# A minibinder against a lipopolysaccharide galactosyltransferase

The surface this binder covers is a largely hydrophobic β-strand flanked by helices. It belongs to UDP-D-galactose:(glucosyl)lipopolysaccharide-1,6-D-galactosyltransferase from Enterobacteriaceae. The 66-residue binder pairs its first strand with that strand and rests a helix alongside.

Target: MFYNFSQWLKETSPDIVICIDVISCLYANKARKKSGKQFIIFSWPHFSLDHKKHAECITYADYHLAISSGIKEQMMARGISAQDISVVYNPVSIKTIIVPPPERDKPAVFLYVGRLKFEGQKRAKDLFDGLARTIGEWQLHIIGDGSDFEKCQAYSRELGIEQRVIWYGWQSAPWQVVQQKIKNVTALLLTSAFEGFPMTLLEAMSYGIPCISSDCMSGPRDMIKPGLNGELYTPGAIDDFVGHLNRVISGEVKYQHDIIPGTIERFYDVLYFKNFNNAIFSKLQK

Starting binder: MKRKEIIIANGDGKPYDPAYMIAIKLVVKALLRMNEDVEVTVRTNNVVITASSDDSDDVDRIFKRR

Here is the predicted structure of the unmutated complex.
């Protein structure tokens, strides 16, 4: 890697280098020193730095592009100055369709879209523990798979809720399944212990689906406006999770699905492109 | 005026990572669509892809060939 980067610099004079992996920050820095060329180095990690080997290498970059406010905090915890960090997020495409809630006389429809890990990152156990304690009529629709798929199924049987859970497996187009087969969604649920930037929340909200999410590091706090497009609860706080589920099922809390896509406007492509460009090119000018 | 040269580097040893390529493609679109004087090179250990502002509408096609 370093040798290849140094050889390549003999042939080109870049203005900016953006490093997606942490080790490239180190290699770009060393190659710059050796070559005498002047380019600006940005880090742009797409993962939690607390869960990445060699994460300290980001300090070899000059500036930093954080995909969430939480990753900015992780960068600052490693000694990076806040003024050198731009939070750029990741974009979601705007949609022309709203997924409505079910009619009042029908069960609530909860949605989970993602990898199934029973414990660890996704904490799917919390999903089932919470729903098993929830009062009222509900269904859970799960789109995804993972190494714990069978463990999650067995646990739903242990809790006596398996008949309320519909399993779709892995789907290449999960949001087509939502539109064509599920059709009505009360809320999307996320129970994760940690995330980088959980795009499934923005995808759901782009279709007008409110999200009940753990307030995990990182991303959900950037996306969710409690009471308007969803709710946040402390990761692992099952009583609080159940409270949000019960209030939604009873109708004590209602969301207007048609306004929800507007609550995430800053994450749509147009503003993302503008913000990313400003973060990069503002550093080229004096 | 010289064209600004931007490099996106990913060299952590994987030959291909679709999630990174999606993010890279989005950023290449952003840089090329918002600027008239930019050339972007995506460099991994084994893959080099270059696009300029003239290619802004062809990014999906250019990246598909890799």
């Amino acid at each position: 890697m370093f040798y290849n980067f140094s050889q390549w610099l003999k042939e080109t004079s870049p203005d900016i280098v953006i490093c997606i992996d942490v080790i490239s920050c180190l290699y770009a820095n060393k190659a710059r020193k050796k070559s005498g060329k002047q380019f600006i180095i940005f880090s742009w990690p797409h993962f939690s730095l607390d869960h990445k080997k060699h994460a300290e290498c980001i300090t070899y970059a000059d500036y930093h592009l954080a995909i969430s406010s939480g990753i900015k905090e992780q960068m600052m915890a490693r000694g990076i100055s806040a003024q050198d960090i731009s939070v750029v997020y990741n974009p979601v495409s705007i949609k022309t369709i709203i997924v409505p809630p079910p009619e009042r006389d029908k069960p609530a429809v909860f949605l989970y879209v993602g990898r199934l890990k029973f414990e660890g990152q996704k904490r799917a156990k919390d999903l089932f523990d919470g729903l098993a304690r929830t009062i009222g009529e509900w269904q859970l629709h799960i789109i995804g798979d993972g190494s714990d798929f069978e463990k999650c199924q067995a646990y739903s049987r242990e809790l006596g809720i398996e008949q309320r859970v519909i399993w779709y497996g892995w789907q290449s187009a999960p949001w087509q399944v939502v539109q064509q087969k599920i059709k009505n969604v009360t809320a999307l649920l996320l129970t994760s212990a940690f995330e980088g930037f959980p795009m499934t929340l923005l995808e759901a909200m782009s279709y007008g689906i409110p999200c009940i999410s753990s307030d995990c590091m990182s991303g959900p706090r950037d996306m969710i406006k409690p009471g308007l497009n969803g709710e946040l609860y402390t990761p692992g706080a099952i009583d609080d999770f159940v409270g949000h589920l019960n209030r939604v099922i009873s109708g004590e809390v209602k969301y207007q699905h048609d306004i929800i896509p507007g609550t995430i406007e800053r994450f749509y492509d147009v503003l993302y492109f503008k913000n990313f460009n400003n973060a990069i090119f503002s550093k080229l000018q004096k | 005026m010289k064209r600004k040269e931007i490099i996106i580097a990913n060299g952590d040893g994987k030959p291909y990572d679709p999630a990174y390529m999606i993010a890279i493609k989005l950023v290449v679109k952003a840089l090329l669509r918002m600027n008239e004087d930019v050339e972007v090179t995506v460099r991994t250990n084994n893959v080099v892809i270059t696009a300029s502002s003239d290619d802004s509408d062809d990014v999906d096609r250019i990246f598909k060939r890799r």

Every structure and effect on binding here is computed from a modelled interface, not measured. Replacements are always in the binder, and each variant is made from and compared with the incumbent, the best design so far.

## The paired strand and the helix

Q: Would you expect I6→L + N35→E to help the binder engage the target?

A: No, it is predicted to hinder engagement greatly. In the incumbent, binder I6 lies against target I16, I18 and F281, while binder N35 hydrogen-bonds to target N277 and touches F281. The variant has no reliable placement. Leucine's weaker strand preference or glutamate's charge beside an aromatic ring could be responsible.

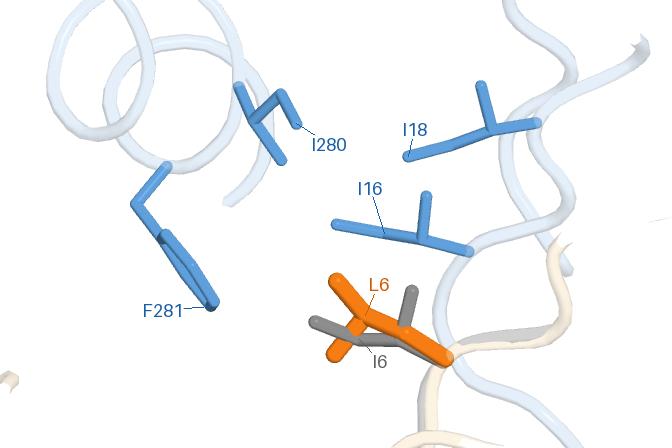
I6→L near target I16, I18, I280 and F281, with the old side chain gray, the new one orange and target residues blue. Dashes in these pictures mark polar contacts in a single prediction; a bond that most other predictions lack is treated as absent in the text.

Q: Does K4→M + N10→E leave predicted binding intact?

A: No, it impairs it. Binder position 4, early in the strand, trades target L284 for F281, which binder I6 loses. Position 10, at the strand's end, leaves target I20 and only grazes D21 and S24. An acid near target D21 may be unwelcome, though the replacements are not tested separately.

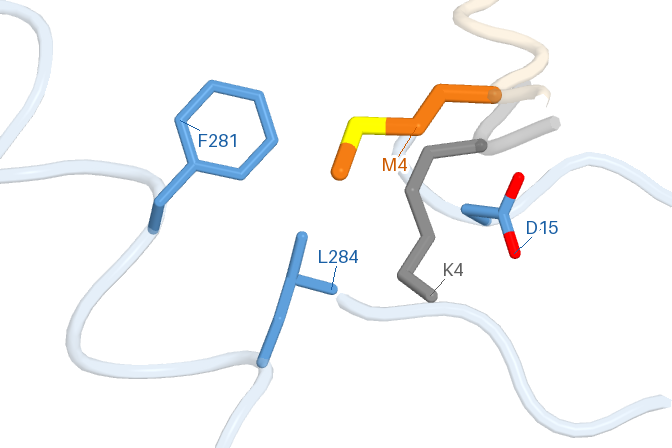
K4→M near target D15, F281 and L284.

Q: Is A23→G + V38→A predicted to bind worse than the incumbent?

A: Yes, far worse. Binder A23, in the helix, rests on target W44, and binder V38, in the second strand, on target F281. With both trimmed, the model finds no convincing arrangement. Lost hydrophobic cover and glycine's tendency to loosen helices are both plausible causes.

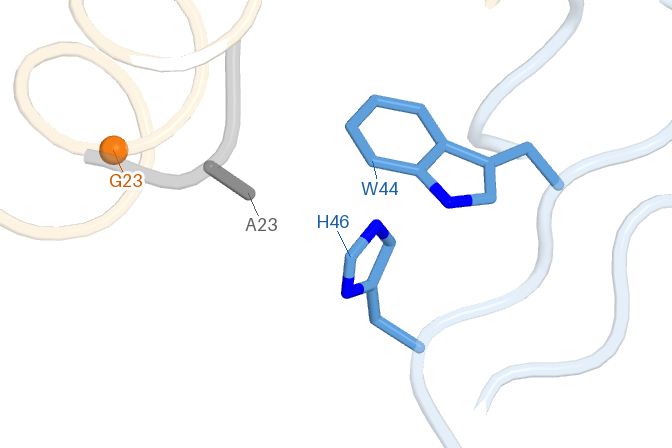
A23→G near target W44 and H46, with the variant laid onto the earlier pose.

Q: Predicted gain, loss or no change from A9→M?

A: Loss. Methionine keeps alanine's backbone bonds to target I18 and I20 and its contact with F5, and also reaches target V17, C19, S24 and A28. However, binder I6 and N35 lose target F281, and binder D12 loses its salt bridge to target K52. Bulk in mid-strand may disturb the fit elsewhere.

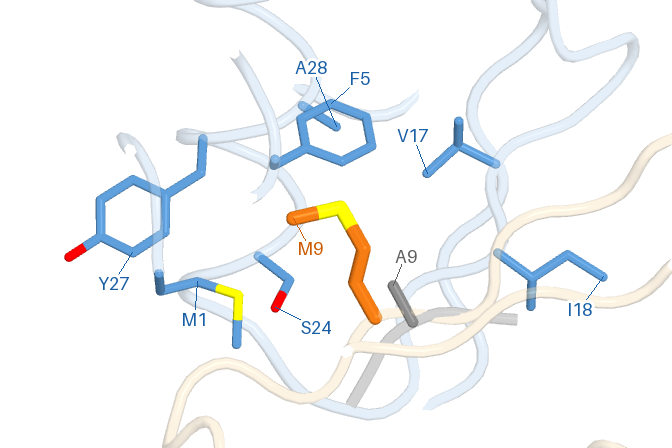
A9→M near target F5, V17, I18, S24 and A28.

## Along the strand and its loops

Q: Should E5→K + N10→S help engagement?

A: Yes, the model says it should, and this becomes the incumbent. Binder K5 keeps the strand pairing and hydrogen-bonds to the backbone of target T12, a residue glutamate also bonded. Lysine may better suit the nearby target D15. Binder S10 exchanges packing on target I20 for a hydrogen bond to D21. Either could help. The salt bridge to target K52 disappears here too, so it seems dispensable.

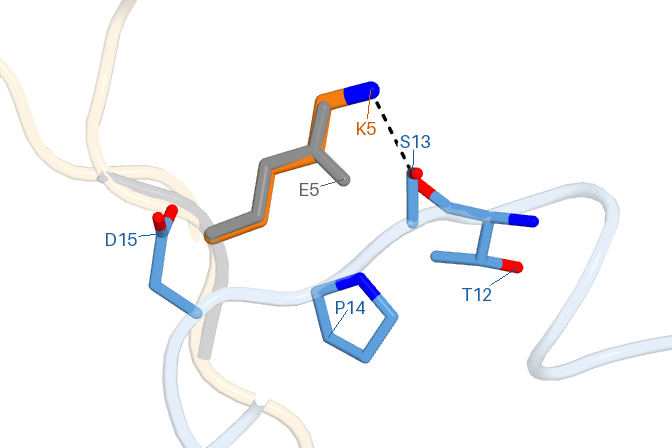
E5→K near target T12, S13, P14 and D15.

Q: Does I7→V preserve predicted binding?

A: Yes, it is essentially untouched, and the incumbent stays. Valine loses target L9 but retains W8, P14, V17 and the backbone bonds to target I16 and I18. Either β-branched side chain appears to serve.

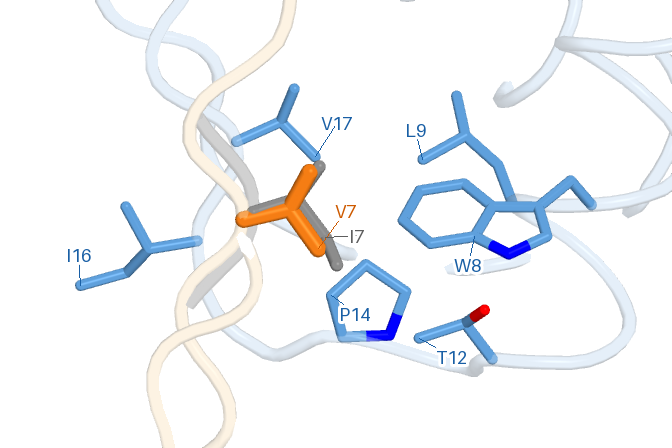
I7→V near target W8, L9, P14 and V17.

Q: Is R3→S a worse binder in the model?

A: No, it is about equivalent, and is not kept. Both side chains, in the loop before the strand, merely brush target D15, so arginine probably contributes little there.

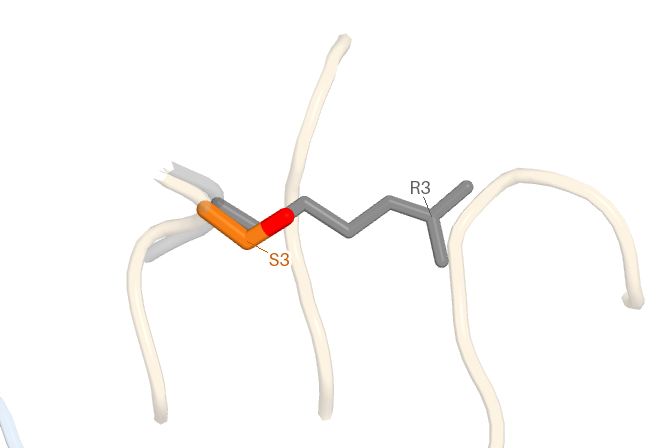
R3→S, with no target residue close enough to be drawn.

Q: Gain, loss or no change expected from G11→L?

A: Gain, and it is carried forward. Glycine, in the loop after the strand, offers only backbone bonds to target D21 and S24. Leucine keeps them and nestles against target F5, S24 and Y27. Covering this aromatic patch probably explains the improvement, which comes even though binder S10 loses its bond to target D21.

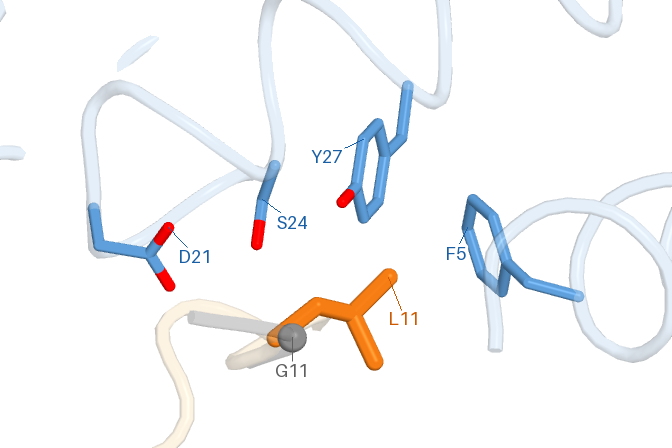
G11→L near target F5, D21, S24 and Y27.

## The strand, the helix and their surroundings

Q: Would you expect I8→K + L11→Q + V27→I to help?

A: No, engagement is predicted to suffer badly. In the incumbent, binder I8 lightly touches target I18 and I20, binder L11 covers the aromatic patch, and helix residue V27 sits against target W44, Y272 and F276. The variant cannot be placed with confidence. Polar side chains on greasy surfaces are a likely cause, but crowding at position 27 is also possible.

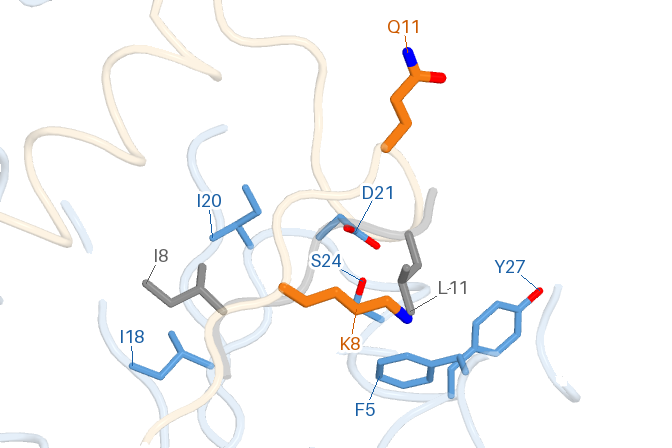
L11→Q + I8→K near target F5, I18, I20 and Y27, with the variant laid onto the earlier pose.

Q: Does computed binding survive K2→R + Y20→L + L26→R?

A: Yes, and it improves, so all three stay. Binder R2 forms a salt bridge with target D15, where lysine had no lasting contact. In the helix, binder L20 keeps target H46 and adds I20, while binder R26 keeps target F273 and adds a salt bridge to D269. Arginine's long stem and charged tip suit a ring beside an acid, though the credit cannot be divided.

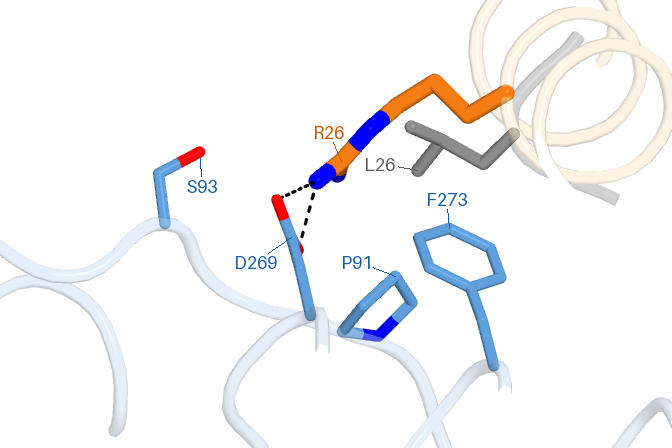
L26→R near target P91, S93, D269 and F273.

Q: Is I8→T predicted to bind worse than the incumbent?

A: Yes, much worse. Isoleucine only skims target I18 and I20, yet replacing it shifts the pose. Binder T8 takes over position 7's contact with target W8 and backbone bonds to target I16 and I18, suggesting that the strand slips by one residue. Binder R2 loses target D15, and binder K4 loses target L284. Isoleucine may hold the strands in register.

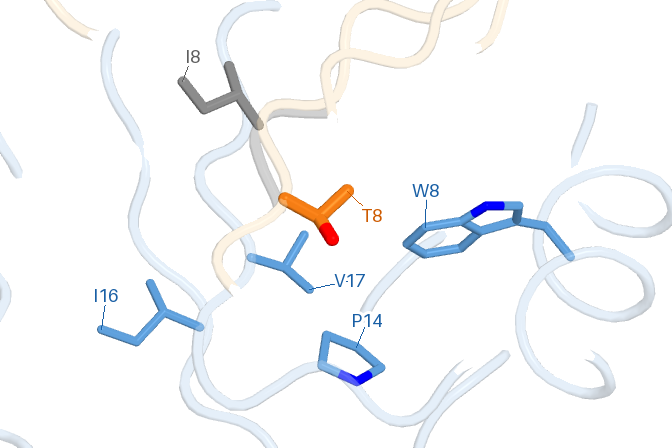
I8→T near target W8, P14, I16 and V17, with the old binder laid onto the new pose.

Q: Does the model give a gain, loss or no change for Y16→L + M34→L?

A: Gain, making this the incumbent. Binder L16, in a loop, just reaches target I20, whereas tyrosine had no steady partner. Binder L34, at the helix's end, keeps target F273 and N277 but loses K274. These changes explain little, although binder I8 now packs on target I18 and binder A9 gains a backbone bond to target S24, hinting at a better-seated strand.

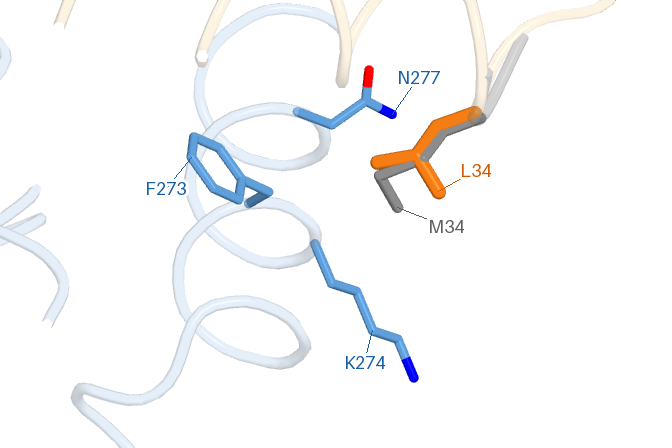
M34→L near target F273, K274 and N277.

## The strand and the binder's loops

Q: Should I7→V + N46→D aid engagement?

A: No, predicted engagement seems unaffected, and neither is adopted. Valine reproduces isoleucine's contacts with target W8, P14 and V17, along with its backbone pairing. Binder loop position 46 makes no persistent contact in either form.

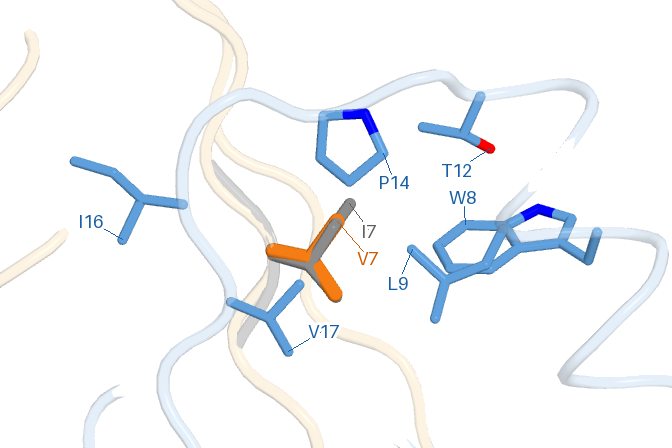
I7→V near target W8, P14, I16 and V17.

Q: Does A9→I + D12→T leave modelled binding intact?

A: No, it weakens it. Binder T12 hydrogen-bonds to target D21, removing a like-charge pairing, but the pose moves. Binder I9 packs on target I18 and I20 in place of alanine's backbone bonds, and binder I6 pairs with target D15, suggesting another slip in register. Together with A9→M, this argues against bulk at position 9, though T12 may share the blame.

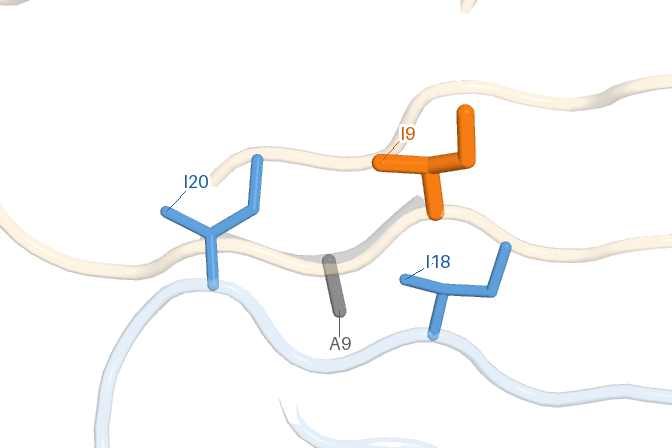
A9→I near target I18 and I20, with the old binder laid onto the new pose.

## The whole interface

The best design carries K2→R + E5→K + N10→S + G11→L + Y16→L + Y20→L + L26→R + M34→L. Its interface is confidently modelled, and it is predicted to bind far better than the starting binder.

Final binder: MRRKKIIIASLDGKPLDPALMIAIKRVVKALLRLNEDVEVTVRTNNVVITASSDDSDDVDRIFKRR

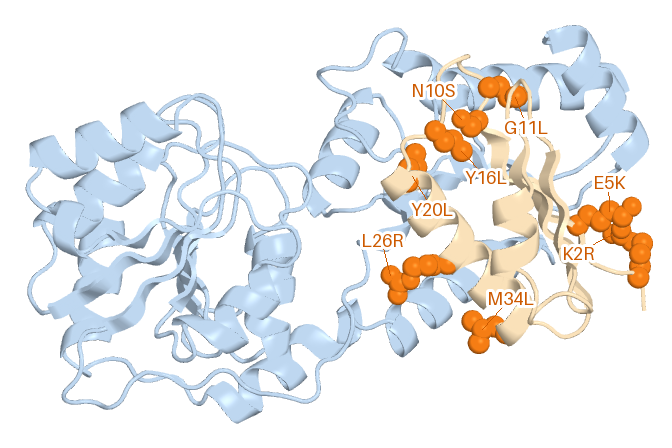
The final complex, with the target pale blue, the binder pale orange and side chains that differ from the start as orange spheres.

The predictions favor a binder strand held in register along target D15 to I20, with isoleucine at binder positions 6 and 8, isoleucine or valine at 7, and a small alanine at 9. Leucine at binder position 11, covering target F5 and Y27, is the only gain traced to a single replacement.

Favored designs also lay hydrophobic helix residues, binder L20, V27, A30 and L34, across target I20, W44, F273 and F276, and keep binder N35 by target N277. Arginines at binder positions 2 and 26 meet target D15 and D269, and binder K5 and S10 flank the strand's core, although all four arrive alongside other replacements.

The predictions argue against polar side chains at binder position 8 and bulk at 9. Less certainly, they discourage glutamate at 10 or 35, glutamine at 11, and trimming 23 and 38 together.